# Reshaping a nanobody against alkylmercury lyase

The target is alkylmercury lyase from Pseudonocardia, or possibly one domain of it.

Target sequence: MRVELLVVPNCPHENVASQRLRQALDDAGHATTPVEVRTMTAEAVAGTPEFAGSPTILLDGVDPFAEHATGPGAFSCRVYRCEAGLSGAPSTEQLRQVLRR

Starting nanobody: QVQLVESGGGLVQAGDSLRLSCAASGRTVSDLNIGWFRQALGKEREFVAVIISFGDFTYYTDSVKGRFTISRDNAKNTVYLQMNSLKPEDTAVYYCARERLNGDSLYDSEKDYDYWGQGTQVTVSS

Modelled complex:
């Protein structure tokens, strides 16, 4: 499984997203799967239609949260609605749910 | 360390506009996530809006979307809340606060904000 974390430069949520994603991968039995962090330029965003704001997570090239995205991808921050409130990254439980298999 | 001081509150008529200011000192406002909360008499403090330091991204509670605009003026080290089409239901003490700059924070949870201002009263008469 290929796991990518797409961020814009200096995204304040990169570290939390990475930590939650690593925890969810380990919990799902994917302890050896690396997280490939990609820092997007505006040019790269234009060429990456699956990027829906920073951070975007791709599992085998697919955004498992695409139905929660509110518009076309942009060189901007993304909002995730978690049970506890509005966050700049998916919760660890949301990530566990999308990784269940 | 940051200090925040609100100003611009007052008594207005329904349909009027007001602009609240949140002046920061001790830190550059361009490095801060600044939120506005409000507390009506007898109610719990509720989230209104936040401006995120990265990219000036903004988020609003549903009841103020389209009427309120949060913005930042780095030269004046100040965050503004422009409130248009004011309603009596907007009557409250308005507070600004710094979001803790913690990537696991919730933008709409007051528990994730520190360094609160003193508040400014907004009263909207019908």
């Amino acid at each position: 499984m290929r796991v990518e974390l797409l961020v814009v430069p200096n995204c304040p949520h990169e570290n939390v997203a990475s930590q939650r994603l690593r925890q969810a991968l380990d919990d799902a039995g994917h302890a050896t799967t690396p997280v490939e962090v990609r820092t997007m330029t505006a040019e790269a965003v234009a060429g990456t239609p699956e990027f829906a704001g920073s951070p975007t997570i791709l599992l085998d090239g697919v955004d498992p949260f695409a139905e929660h995205a509110t518009g076309p991808g942009a060189f901007s921050c993304r909002v995730y609605r978690c049970e506890a409130g509005l966050s700049g990254a998916p919760s660890t439980e949301q990530l566990r749910q999308v990784l269940r298999r | 360390q940051v200090q925040l001081v609100e100003s611009g509150g007052g008594l207005v008529q329904a349909g009027d506009s007001l602009r609240l200011s949140c002046a920061a000192s001790g830190r550059t406002v361009s490095d801060l996530n600044i939120g506005w909360f409000r507390q009506a008499l007898g109610k719990e403090r509720e989230f209104v809006a936040v401006i995120i330091s990265f990219g000036d991204f903004t988020y609003y509670t549903d009841s103020v979307k389209g009427r309120f605009t949060i913005s930042r003026d780095n030269a004046k080290n100040t965050v503004y809340l422009q409130m248009n089409s004011l309603k009596p239901e907007d009557t409250a003490v308005y507070y600004c606060a710094r979001e803790r700059l913690n990537g696991d924070s919730l933008y709409d949870s007051e528990k994730d904000y520190d360094y609160w201002g003193q508040g400014t009263q907004v009263t909207v008469s019908s």

The target's site combines strand residues (Val79, Gly85 to Ser87), helix residues (His13, Val16, Arg20) and loops around Pro12 and Cys77. Numbering is sequential along each chain, without an antibody scheme. Every structure and binding outcome here is a model's prediction, not a measurement.

Each variant is built on and compared with the best so far, called the working design.

## F57Y + Y59F + D108N

In the binder's CDR2 loop, Phe57 touches target Ser76 and Cys77, and Tyr59 touches target Val79. In CDR3, Asp108 hydrogen-bonds to the target's Leu86 backbone. What comes of relocating a hydroxyl and removing a charge?

Result: The variant is predicted to destabilize the complex. It has no reliable pose, so the cause is unclear.

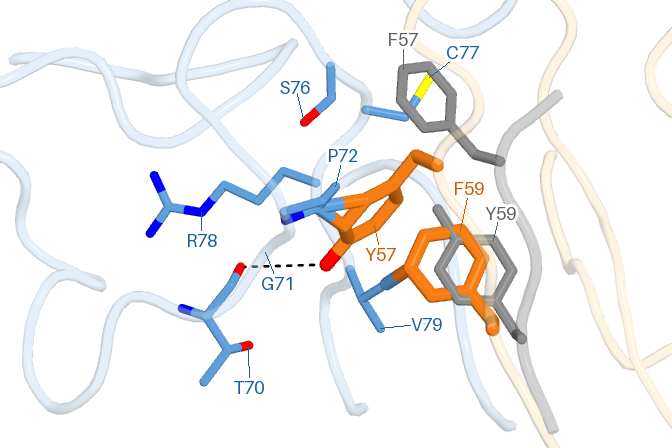
F57Y + Y59F near target Ser76, Cys77 and Val79, with old side chains gray, new ones orange and target residues blue. The close-ups each come from a single predicted structure, whose polar contacts are dashed; the discussion ignores those that don't recur across predictions.

## Y59L + L106I + D108E

Binder Tyr59 rests on target Val79, CDR3's Leu106 covers target Ala84, Gly85 and Ser87, and Asp108 meets target Gly85 and Leu86. How do a lost ring, a shifted branch and a longer acid fare?

Result: They are predicted to be helpful, giving a new working design. The pose shifts, Leu59 reaches target Leu86, Ile106 keeps only target Ser87, and Glu108 retains the backbone hydrogen bond. Binder Glu99 and Leu101 pick up target His13 and Pro12, respectively. This variant cannot apportion the credit.

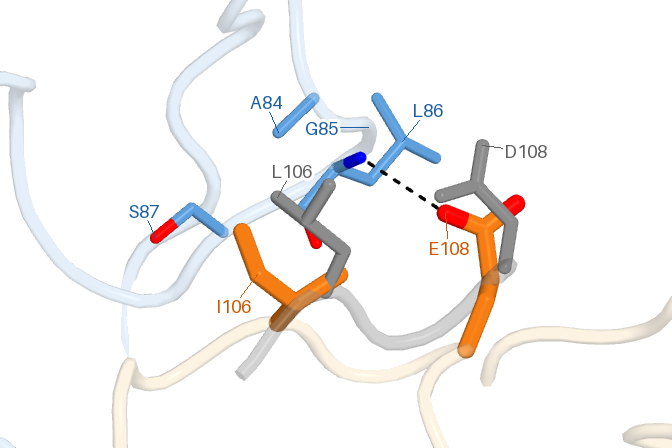
L106I + D108E beside target Ala84 to Ser87.

## L101Y + Y107Q + E108L

In CDR3, Leu101 touches target Pro12, and Tyr107 lies against target His13, Val79 and Leu86 to Gly88. Both Tyr107 and Glu108 hydrogen-bond to the target's backbone. Can these positions take different chemistry?

Result: The combination is computed to be strongly unfavorable, with no dependable placement. Losing the ring's packing or the acid's hydrogen bond may contribute.

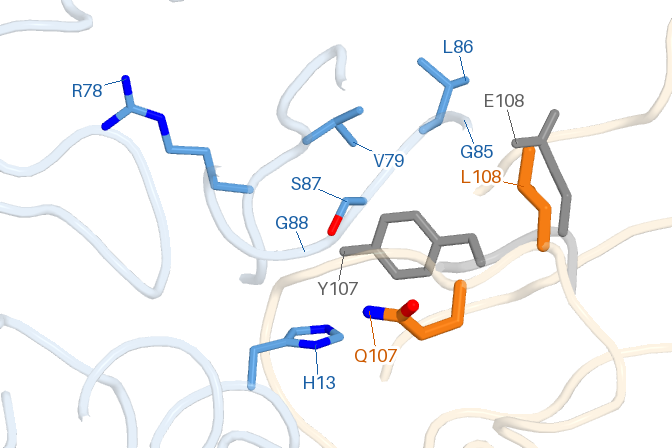
Y107Q + E108L laid onto the earlier pose, near target His13 and Leu86.

## F54N

CDR2's Phe54 leans on target Val8, Phe75 and Ser76. What happens with a small, polar amide?

Result: The swap is predicted to be harmless but brings no gain, so Phe54 stays. Asn54 only grazes target Phe75 and Ser76, suggesting that the ring's packing adds little.

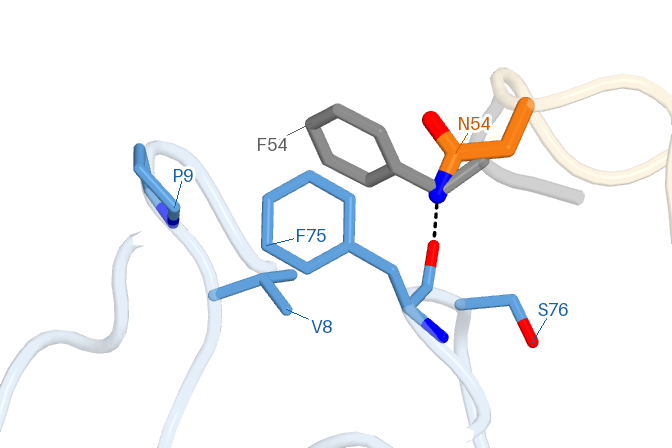
F54N near target Val8, Phe75 and Ser76.

## F57Y + D104E + S105E

Binder Phe57 touches target Val79. In CDR3, Asp104's backbone bonds to target Arg20, while Ser105 hydrogen-bonds to target His13 and, through its backbone, to target Ser87 and Gly88. How do larger, polar replacements do?

Result: They are predicted to be harmful, and the pose is uncertain. Glutamate may be too long for the serine's place.

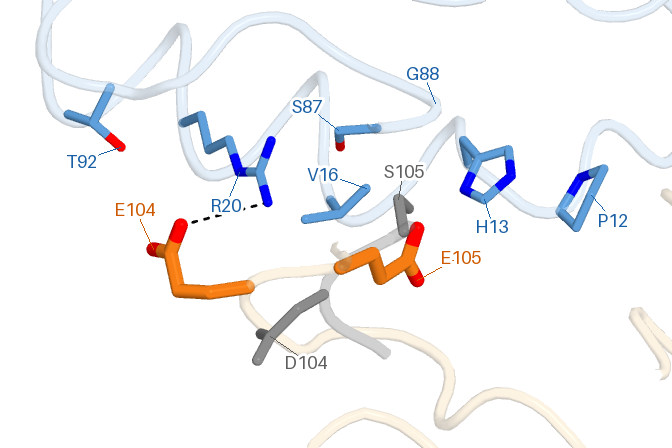
S105E + D104E near target His13, Arg20 and Gly88.

## G103S + Y107E

CDR3's Gly103 brushes target Val16, while Tyr107 spans target His13, Val79 and Leu86 to Gly88. What if glycine gains a side chain and tyrosine becomes an acid?

Result: This pair is predicted to destabilize the complex greatly. No clear pose emerges, though a charge plausibly suits the ring's packed position poorly.

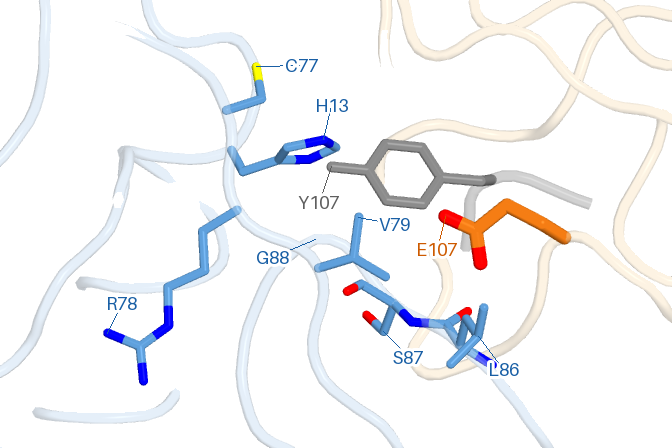
Y107E among target His13, Val79 and Leu86.

## G55Q + F57W

CDR2's Gly55 skims target Phe75 and Ser76, and Phe57 meets target Val79. What does added bulk do?

Result: The variant is computed to be unfavorable, and its contacts are unresolved. Crowding or lost glycine flexibility could be responsible.

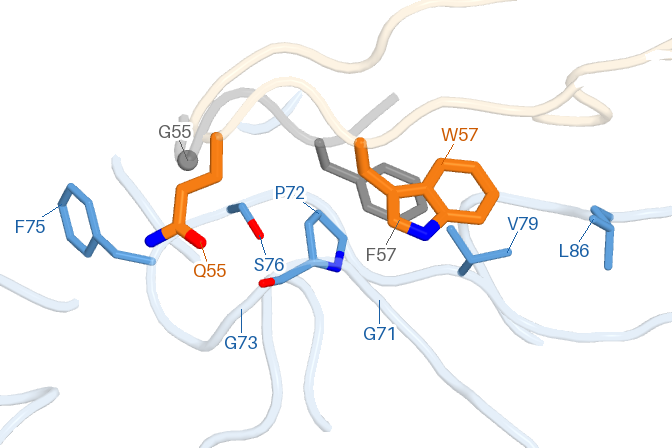
G55Q + F57W near target Phe75, Ser76 and Val79.

## S105I

Binder Ser105 nestles against target His13 and hydrogen-bonds to it, while its backbone holds target Ser87 and Gly88. Does a hydrophobic side chain suit this spot?

Result: This swap alone is predicted to be very harmful, leaving no trustworthy pose. Isoleucine lacks the hydroxyl and branches close to the backbone, so the position probably needs something small and polar.

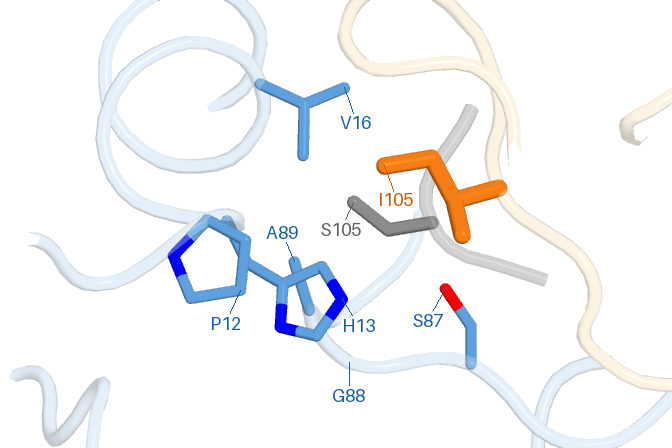
S105I beside target His13, Ser87 and Gly88.

## F54H + R100P + L101D

Binder Phe54 contacts target Val8, Phe75 and Ser76. CDR3's Leu101 rests on target Pro12, which binder Arg100 scarcely reaches. What follows from a polar ring, a proline and an acid?

Result: The set is computed to be roughly neutral and is not kept. In a shifted pose, His54 meets target Pro12 and Cys77, Asp101 bonds to target His13, and Asp104 forms a salt bridge with target Arg20. Pro100 makes no lasting contact. Hydrogen bonds lost by binder Glu99 and Asn102 may offset the gains.

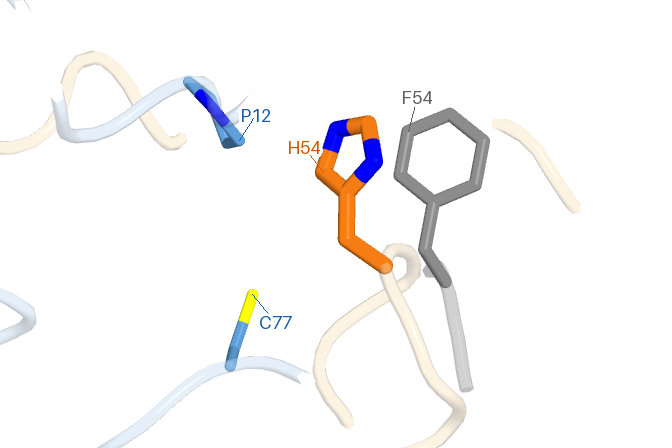
F54H near target Pro12 and Cys77, with the old binder laid onto the new pose.

## F54Y + D104N + S105H

Binder Phe54 sits on the target's loops, Asp104's backbone bonds to target Arg20, and Ser105 bonds to target His13. Can other hydrogen-bonding groups serve?

Result: Together they are computed to be highly unfavorable, without a settled pose. Histidine's bulk at 105 is a plausible cause, though it is not isolated.

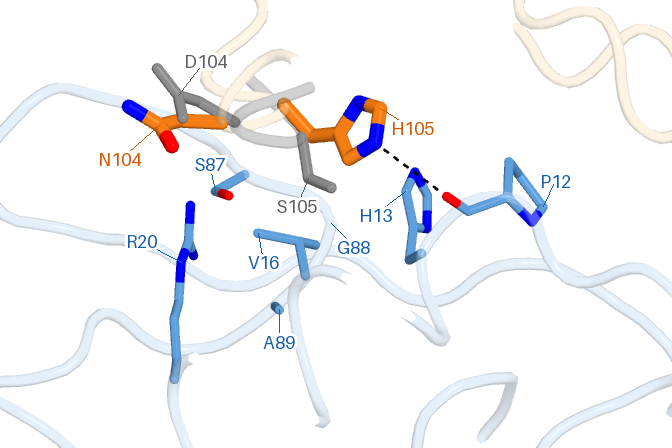
S105H + D104N near target His13, Val16 and Arg20.

## F57W + D104F

Binder Phe57 touches target Val79, and Asp104 engages target Arg20 through its backbone. How do large aromatics fare at both positions?

Result: They are predicted to destabilize the complex severely. The binder cannot be placed reliably, but bulk at 57 or losing an acid near arginine could matter.

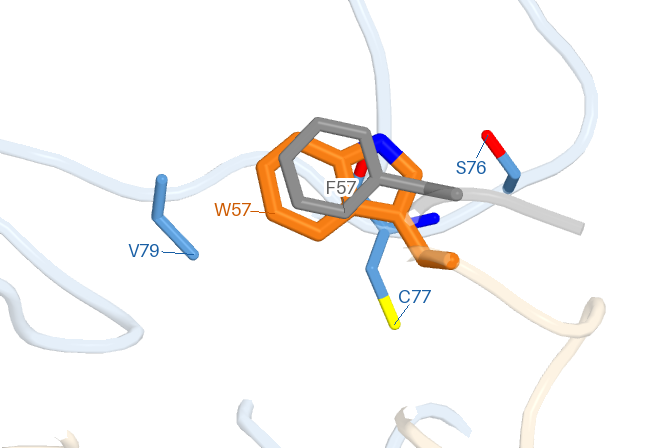
F57W beside target Ser76, Cys77 and Val79.

## I106L

Binder Ile106 touches only target Ser87. What does returning to leucine do?

Result: The swap is predicted to stabilize the complex and is kept. Leu106 again covers target Ala84, Gly85 and Ser87, although binder Glu108 loses its hydrogen bond. Branching farther from the backbone seems to fit this surface better.

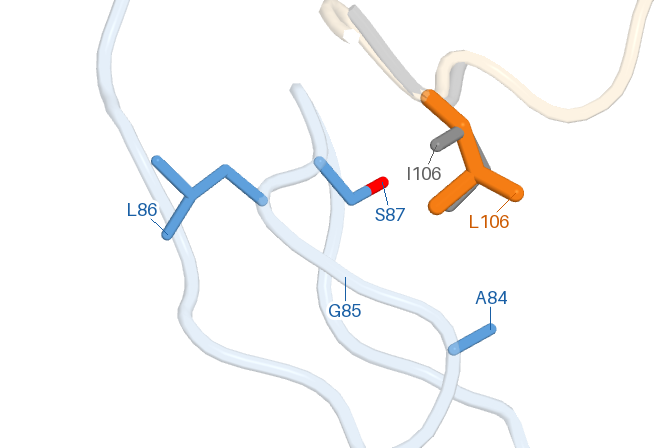
I106L against target Ala84, Gly85 and Ser87.

## E108D

Binder Glu108 now simply rests on target Leu86. Does shortening the acid matter?

Result: Aspartate is predicted to be helpful and carries forward. It regains target Gly85 and the hydrogen bond to the target's Leu86 backbone, probably because its shorter reach positions the carboxylate better. Binder Tyr107 also bonds to target His13, which binder Glu99 leaves. The working design now differs from the start only by Y59L, so that swap earns credit of its own.

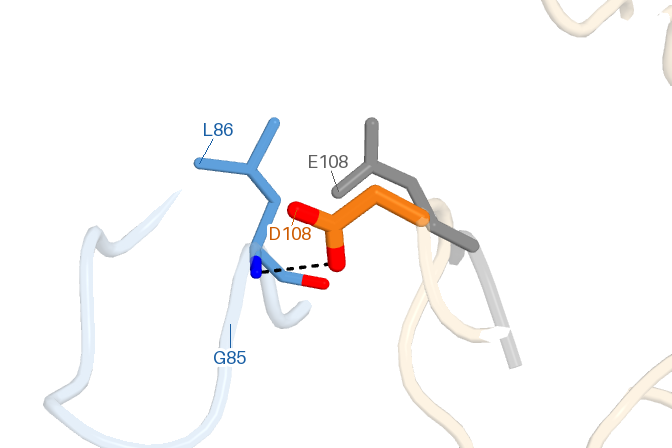
E108D beside target Gly85 and Leu86.

## D104Y + Y107L + D108F

Binder Asp104 lightly touches target Val16 and Arg20, Tyr107 bonds to target His13 and Leu86, and Asp108 bonds to target Leu86. What about a more hydrophobic CDR3?

Result: The variant is predicted to be very harmful, and its pose is undetermined. Leucine and phenylalanine cannot make the former side-chain hydrogen bonds, which may explain the loss.

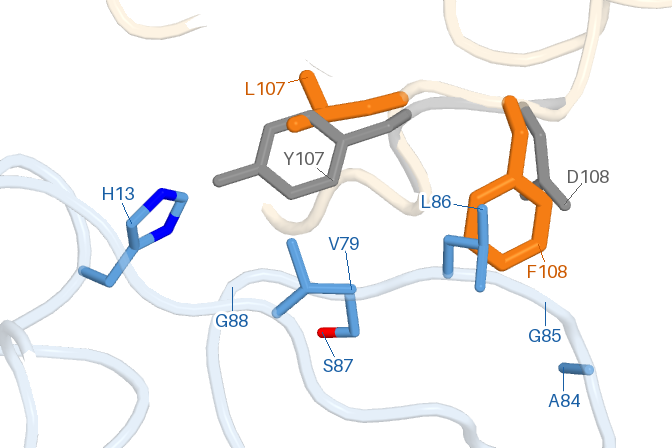
Y107L + D108F laid onto the earlier pose, near target His13, Gly85 and Leu86.

## F57L

Binder Phe57 lies on target Cys77 and Val79. How does a smaller hydrophobic residue compare?

Result: Leucine is computed to be unfavorable. It keeps both partners, but binder Leu59 loses target Leu86, suggesting that the ring supports neighboring packing.

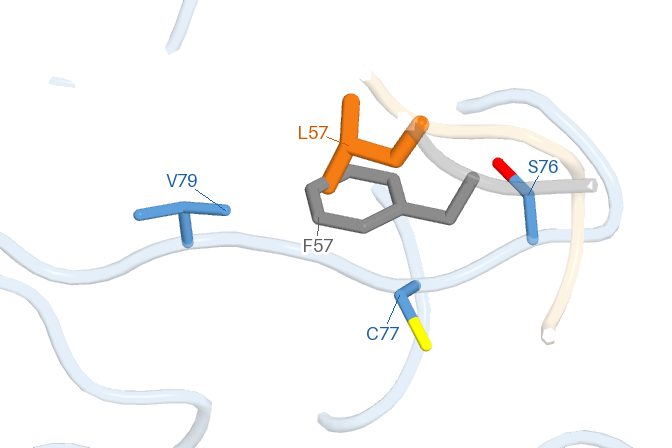
F57L against target Cys77 and Val79.

## I52L + E99F

CDR2's Ile52 just reaches target Cys77, and CDR3's Glu99 has no consistent target contact. Do swaps at these margins register?

Result: The pair is predicted to stabilize the complex and joins the working design. Neither position gains contacts. Elsewhere, binder Asp62 and Asp104 form salt bridges with target Arg81 and Arg20, respectively, and binder Gly103's backbone bonds to target Arg20. Some packing on target Ser76 and Gly88 is lost. The effect may be indirect, through loop shape, and cannot be assigned to either swap.

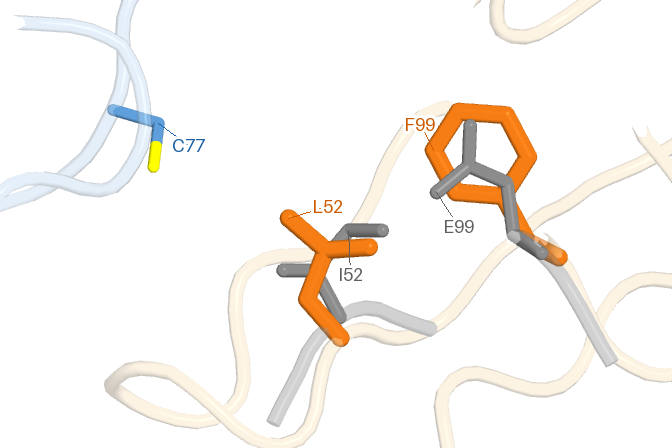
I52L + E99F with target Cys77.

## What this target wants

The best design overall carries I52L + Y59L + E99F. It is computed to be far more favorable than the start, with a confidently modeled interface.

Final sequence: QVQLVESGGGLVQAGDSLRLSCAASGRTVSDLNIGWFRQALGKEREFVAVILSFGDFTLYTDSVKGRFTISRDNAKNTVYLQMNSLKPEDTAVYYCARFRLNGDSLYDSEKDYDYWGQGTQVTVSS

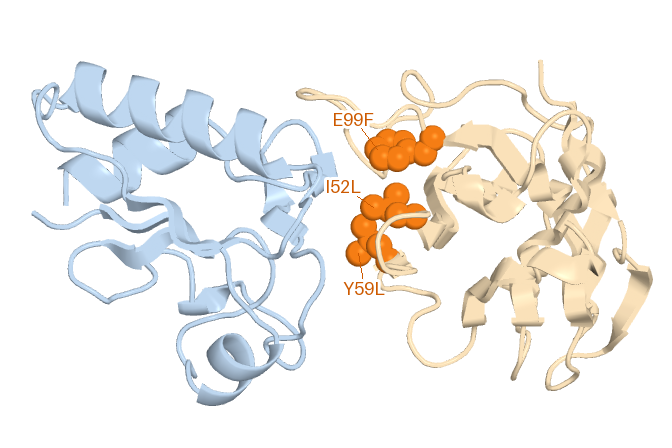
The final complex, with the target pale blue, the binder pale orange and the I52L + Y59L + E99F side chains as orange spheres.

The predictions favor a CDR3 fitted closely against target His13 and Ala84 to Gly88. Single swaps support small, polar Ser105 over isoleucine, Leu106 over isoleucine, and short Asp108 over glutamate. Binder Tyr107 offers both packing and hydrogen bonding and looks worth preserving, though it is replaced only in combinations.

In CDR2, the predictions favor aromatic Phe57 and aliphatic Leu59 over the hydrophobic patch of target Cys77, Val79 and Leu86, while binder position 54 tolerates polar residues. The binder's Leu52 and Phe99 are favored as a pair, accompanied by salt bridges to the target's arginines.

The predictions argue against bulk at binder position 105 and leucine at 57. More tentatively, because the evidence comes from combined swaps, they also discourage enlarging Phe57 or removing the acids at 104 and 108.